The target is a DUF4325 domain-containing protein from the Bacteroidota/Chlorobiota group, and the sequence used may represent one domain of it.

Target sequence: MNNTIINLEEYRTPSAKVFSGRPRGKEVREKSGIDELENKFDKIEIIIPDDIYAINPSFLEEFLLNIVTKLKEDDFYKRIKFTTHGEYEIEEDLHEAVSRILKKYNALA

Starting minibinder, 74 residues: GREELLKKILKSDGPDVAKEIADVIKQLKEPDKEILEIALQVLKNYDRERSNPPAEEYDKLIAEVEQLLAEVNQ

Computed backbone of the complex, before any changes:
Amino acid sequence: MNNTIINLEEYRTPSAKVFSGRPRGKEVREKSGIDELENKFDKIEIIIPDDIYAINPSFLEEFLLNIVTKLKEDDFYKRIKFTTHGEYEIEEDLHEAVSRILKKYNALA
Amino acid sequence: GREELLKKILKSDGPDVAKEIADVIKQLKEPDKEILEIALQVLKNYDRERSNPPAEEYDKLIAEVEQLLAEVNQ
């Protein structure tokens, strides 16, 4: 079982408290190499900086677009885990983003 | 209150981001550096071509927030 880590701190604008916006989501997807890491590793742990106030659904939608489309809902949640020791709870925003991706994917099919 | 306004900025997502942030800034009782800094970050990271209002008004809001921050930092 081989796992890897993406630490979102590496992609945070200095002093920023929010990950937001579709352009930033696409940029982090490309720079982190998450799509390639999914091919190589069984699980990806994504570390949320402890002092982040929010990661919004538009950011998450672009960041996770390809792996959610490929893996679908169940496999995505089995293999991708977001971790933080901070106060921000990602679950609601993550579920919204995954739902948006899958609705868009199904509409094109 | 201040906490409620901050939460509104943090939840702003989609084409109405500029309108929602403008409303928050209008409701501030006094200059608030942290709220203004976060508002600016959200505005600069959002896709302005999808915004309501149109991009020119979006850019004016960014300039307004930047001016308010400059005044707070004096």

The site on the target combined loop residues (Thr13, Ala16, Lys17, Val18, Ser20, Gly21, Tyr53, Ala54 and Asn56) with helical ones (Arg22, Pro23, Arg24, Pro57, Ser58, Glu62, Arg100 and Lys104). All structures and binding changes described here were computed, and none was measured.

## Step 1: A55D

Swapping Ala55 for aspartate in the binder's fourth helix left predicted binding essentially unchanged. Neither side chain kept in contact with the target. Elsewhere, binder Arg50 settled against target Arg22 and came near the similarly charged Lys104. The starting sequence remained the working design.

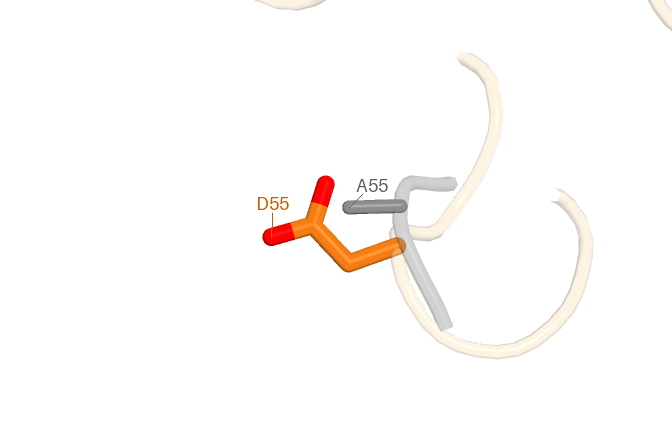
A55D is shown with the old side chain in gray and the new in orange, with no target residue (otherwise blue) near enough to draw. Each close-up shows one of several predicted models, with close polar atoms joined by dashes; the description keeps to bonds found in a majority of the models.

## Step 2: K11H

K11H, in the first helix, was predicted to weaken binding. Binder Lys11 had formed a salt bridge with target Asp93, whereas the histidine could not be placed reliably. Histidine is shorter and mostly uncharged, so loss of that pairing is a plausible cause. Lysine was retained.

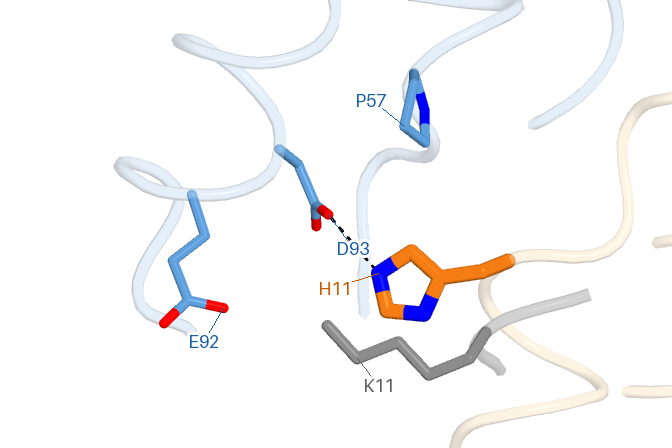
K11H is shown with target Pro57, Glu92 and Asp93.

## Step 3: V42M

Predicted binding was greatly improved by V42M in the third helix. Binder Val42 had only grazed target Ser20, while methionine packed against target Val18, suggesting that a longer, flexible nonpolar side chain suited this spot.

The backbone of binder Leu10 also gained a hydrogen bond to target Asn56, and binder Arg50 came against target Arg22 and near Lys104. Binder Gln41 lost its hydrogen bond to the backbone of target Lys17. This variant became the working design.

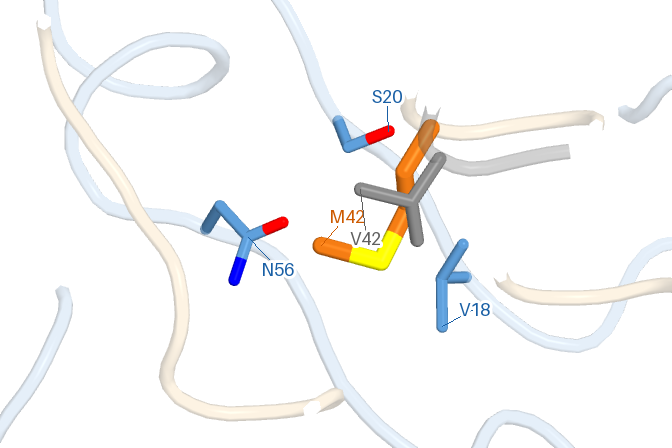
V42M is shown with target Val18, Ser20 and Asn56.

## Step 4: K11Y

With K11Y, predicted binding was sharply reduced. In the working design, binder Lys11 now formed its salt bridge with target Glu92. The tyrosine's placement was uncertain, but a neutral aromatic ring cannot supply that charge pairing, which may account for the loss. The swap was dropped.

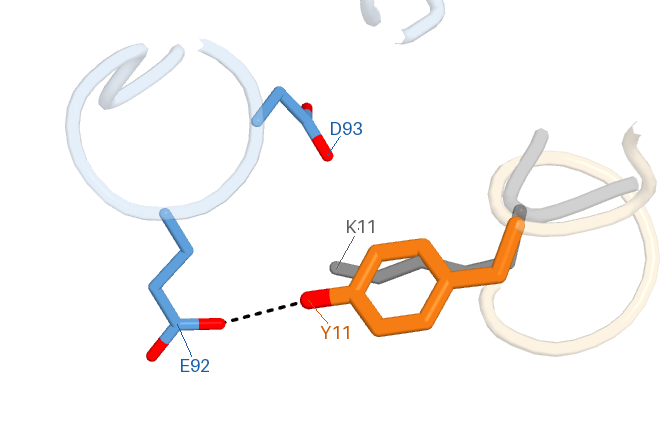
K11Y appears beside target Glu92 and Asp93.

## Step 5: K11R

K11R was predicted to impair binding severely. Arginine kept the positive charge, yet the salt bridge to target Glu92 disappeared and the new side chain found no lasting partner. Binder Tyr46 gained packing against target Ser20 and Gly21, while binder Arg50 left target Arg22 and Lys104. Charge alone was apparently insufficient, and lysine's particular reach and shape may have mattered. Lys11 stayed.

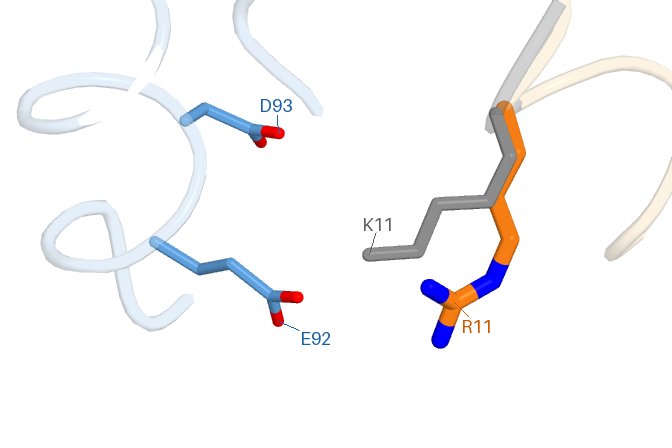
K11R is drawn with target Glu92 and Asp93.

## Step 6: Y46A

Y46A, in the loop after the third helix, was predicted to strengthen binding. Tyrosine and alanine both merely brushed target Pro23, and binder Asp13 lost its packing against target Pro57, so the contacts did not explain the gain. Removing a bulky ring that did little at the interface may have let the loop sit more comfortably. Ala46 joined Met42 in the working design.

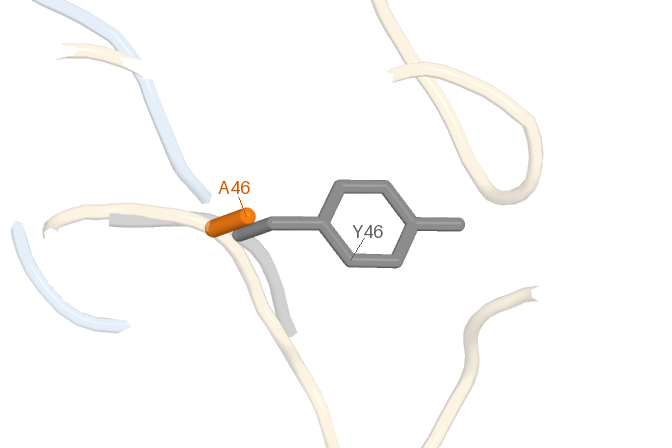
Y46A is shown with no target residue close enough to draw.

## Step 7: Q41E

The third-helix swap Q41E improved predicted binding. Binder Gln41 had rested against target Ala16. Glutamate kept that contact, added packing against target Thr13 and Val18, and formed a hydrogen bond to Thr13. A carboxylate is a good acceptor for a threonine hydroxyl, which probably helped. Target Asn56 meanwhile gained packing from binder Asp13 and lost its hydrogen bond to the backbone of binder Leu10. Glu41 was carried forward.

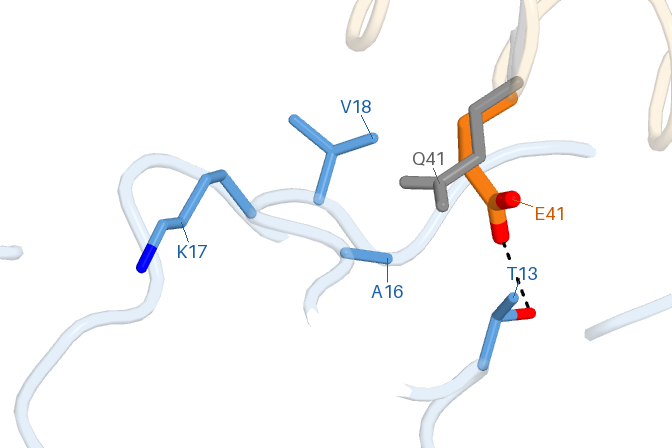
Q41E is shown with target Thr13, Ala16, Lys17 and Val18.

## Step 8: S12I

Predicted binding was about the same after S12I, in the loop following the first helix. Like serine, isoleucine only skimmed target Asn56, although binder Asp13 regained its packing against target Pro57. The added nonpolar bulk seemed to find little surface to cover, and the working design kept Ser12.

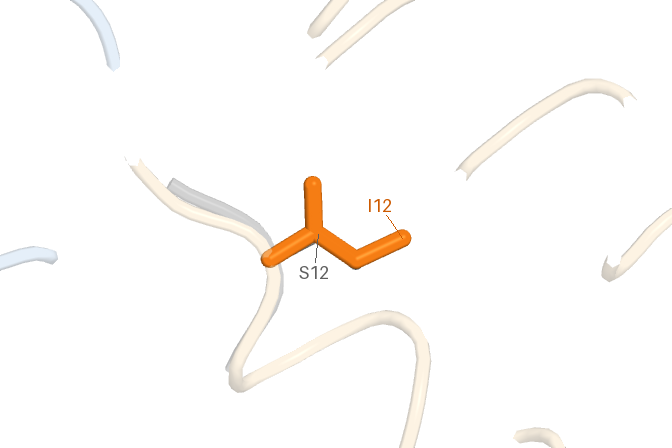
S12I appears without target residues, none being near enough to draw.

## Step 9: D47P

The loop swap D47P was predicted to impair binding. Binder Asp47 had lain against target Pro23, and proline made no persistent contact in its place. The swap also removed a negative charge near target Arg22 and Arg24 and restricted the backbone, either of which could have contributed. It was not kept.

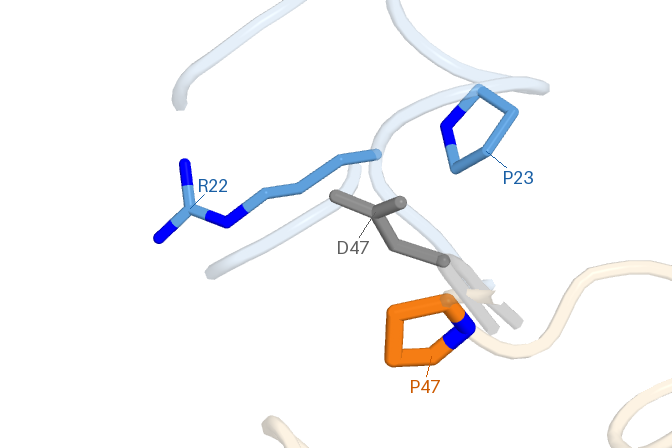
D47P is shown with target Arg22 and Pro23.

## Step 10: M42Q

M42Q reduced predicted binding. In the working design at this stage, binder Met42 touched target Val18 and Ser20 only lightly, whereas glutamine packed against Val18 and hydrogen-bonded to Ser20. The backbones of binder Leu10 and Asp13 gained hydrogen bonds to target Asn56 and Ser58, respectively, and binder Arg50 approached the like charge of target Lys104.

These mostly favorable-looking contacts did not account for the result. One possibility is that stripping water from a polar amide beside the target's valine cost more than the new bonds returned. Met42 was retained.

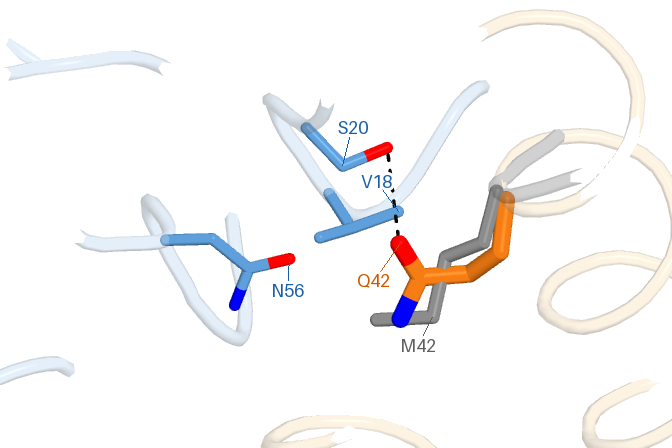
M42Q is drawn with target Val18, Ser20 and Asn56.

## Step 11: P53S

P53S, in the loop leading to the binder's fourth helix, was predicted to improve binding. Neither proline nor serine held a contact with the target, but binder Asp47 and Arg50 both gained packing against target Arg22, with Arg50 also nearing target Lys104. The benefit was presumably indirect, perhaps because a more flexible backbone let the loop fit the target better. Ser53 entered the working design.

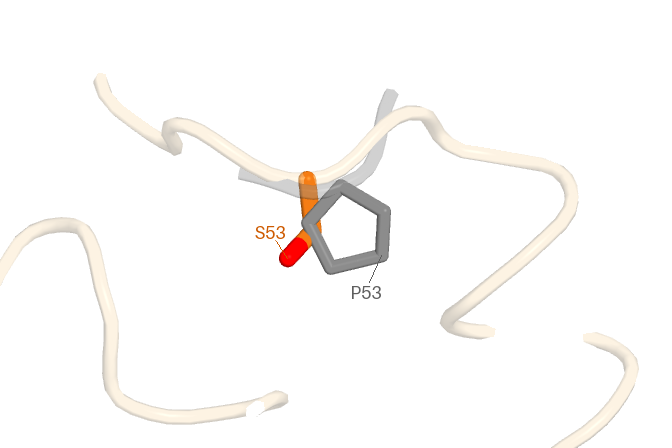
P53S is shown with no target residue within drawing range.

## Step 12: A46P

A46P was predicted to weaken binding greatly. Proline made the same glancing contact with target Pro23 as alanine had, so the contacts offered no explanation. Its ring limits backbone angles and removes the amide hydrogen, which may have strained the binder loop carrying Asp47 and Arg50. Ala46 stayed in place.

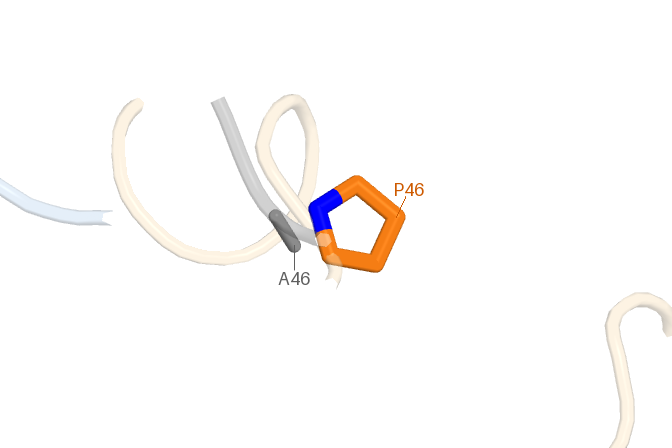
A46P appears with no target residue near enough to include.

## Step 13: I38S

Predicted binding fell steeply with I38S in the third helix. Binder Ile38 had packed against target Lys17, Val18 and Tyr53, bridging separate loops of the site, and the small, polar serine maintained none of this.

Binder Leu6 picked up target Tyr53, binder Leu10 traded target Ala54 for Val18, and the backbone of binder Asp13 gained a hydrogen bond to target Ser58. These adjustments apparently could not replace the lost hydrophobic packing, and Ile38 was kept.

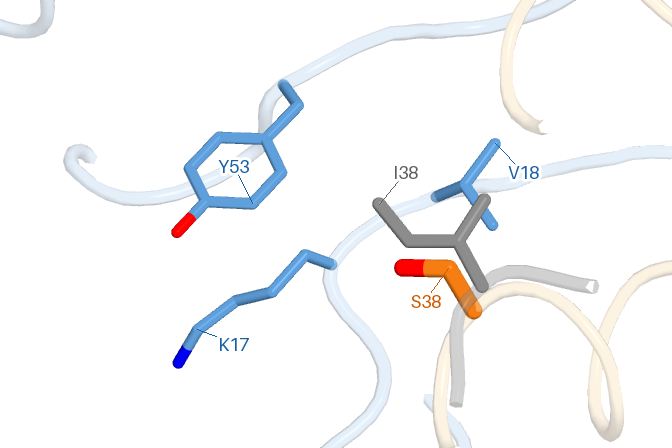
I38S is shown with target Lys17, Val18 and Tyr53.

## Step 14: D47V

D47V brought a large reduction in predicted binding. Valine packed against target Arg22 and Pro23 just as aspartate had, although binder Arg50 lost its packing against Arg22. Since both neutral replacements at this position did worse, aspartate's negative charge was a likely asset, perhaps easing the approach of binder Arg50 to a positive patch of the target. The working design retained Asp47.

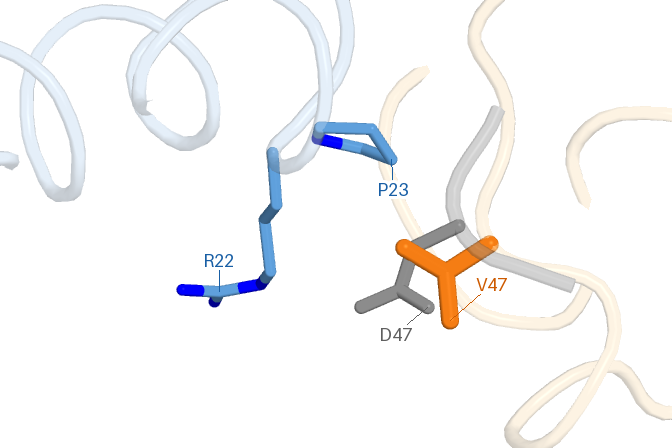
D47V appears beside target Arg22 and Pro23.

## Step 15: L10I

L10I, in the first helix, left predicted binding effectively unchanged. Binder Leu10 had covered target Tyr53 and Ala54. Isoleucine instead lay against target Val18 and Tyr53, and its backbone hydrogen-bonded to target Asn56. Binder Leu6 also came against Tyr53. An equally large nonpolar side chain seemed to offer comparable packing, and Leu10 remained.

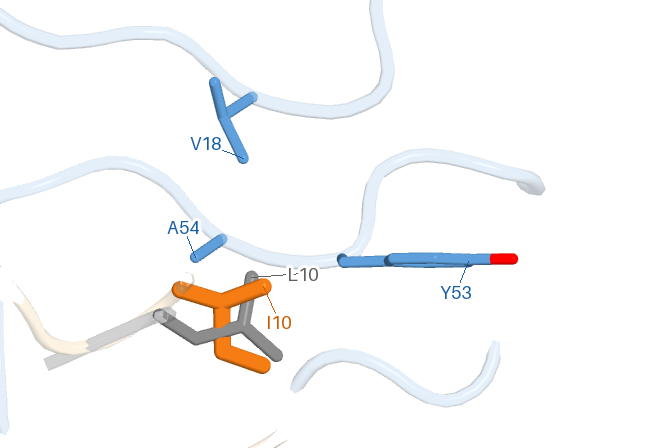
L10I is drawn with target Val18, Tyr53 and Ala54.

## Step 16: L10A

L10A was predicted to impair binding substantially. Alanine scarcely reached target Tyr53 and Ala54, against which leucine had packed. Binder Leu6 again met Tyr53, but apparently could not compensate. Together with the tolerated isoleucine, this suggested that the position depended more on nonpolar bulk than on exact branching. The swap was set aside.

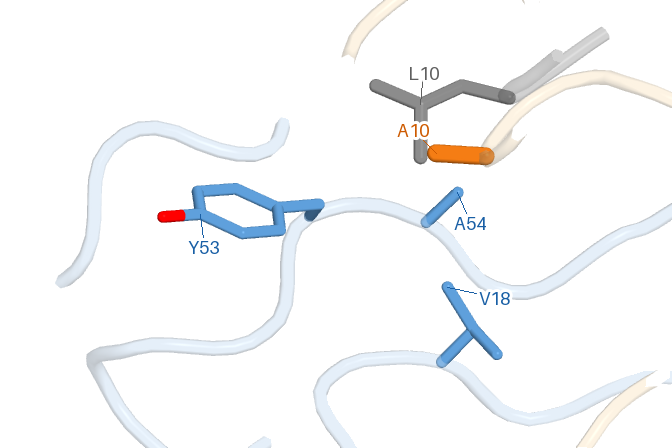
L10A is shown with target Val18, Tyr53 and Ala54.

## The best design

The best design combined V42M+Y46A+Q41E+P53S. Its predicted binding was greatly improved over the start, and its interface was modelled with confidence.

Final sequence: GREELLKKILKSDGPDVAKEIADVIKQLKEPDKEILEIALEMLKNADRERSNSPAEEYDKLIAEVEQLLAEVNQ

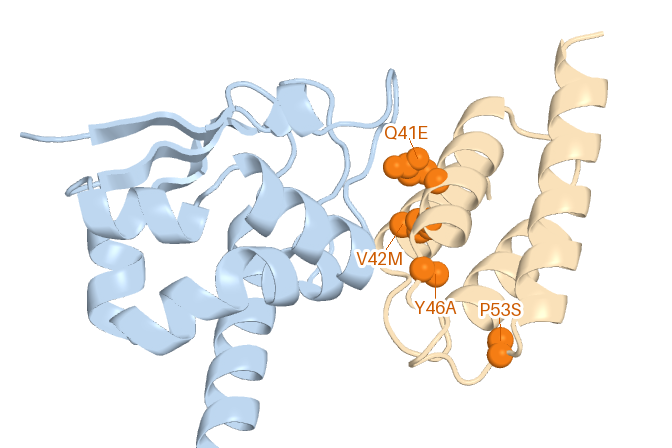
The whole final complex is shown with the target in pale blue, the binder in pale orange and the side chains that differ from the start as orange spheres.

## What this target wants from a binder

The predictions favored substantial nonpolar side chains over target Val18, Tyr53 and Ala54: leucine or isoleucine at binder position 10, isoleucine at 38 and methionine at 42. Alanine at 10 and serine at 38 were very costly, and both valine and glutamine fell short at 42.

Around that patch, the predictions preferred glutamate to glutamine at binder position 41, where it hydrogen-bonded to target Thr13. The final model also had binder Asp13 hydrogen-bonded to target Ser58, binder Glu34 hydrogen-bonded to target Tyr53, and binder Asn45 against target Arg24, though these binder positions were never varied. Aspartate was favored over proline or valine at binder position 47, beside target Arg22 and Pro23. Lysine was favored over histidine, tyrosine and even arginine at binder position 11, although its salt bridge to target Glu92 or Asp93 was not among the final contacts.

In the binder loop between the third and fourth helices, the predictions favored small side chains, alanine at 46 and serine at 53, despite their having little or no direct contact with the target. They argued against proline in this loop, which fared worse than the retained residue at positions 46, 47 and 53.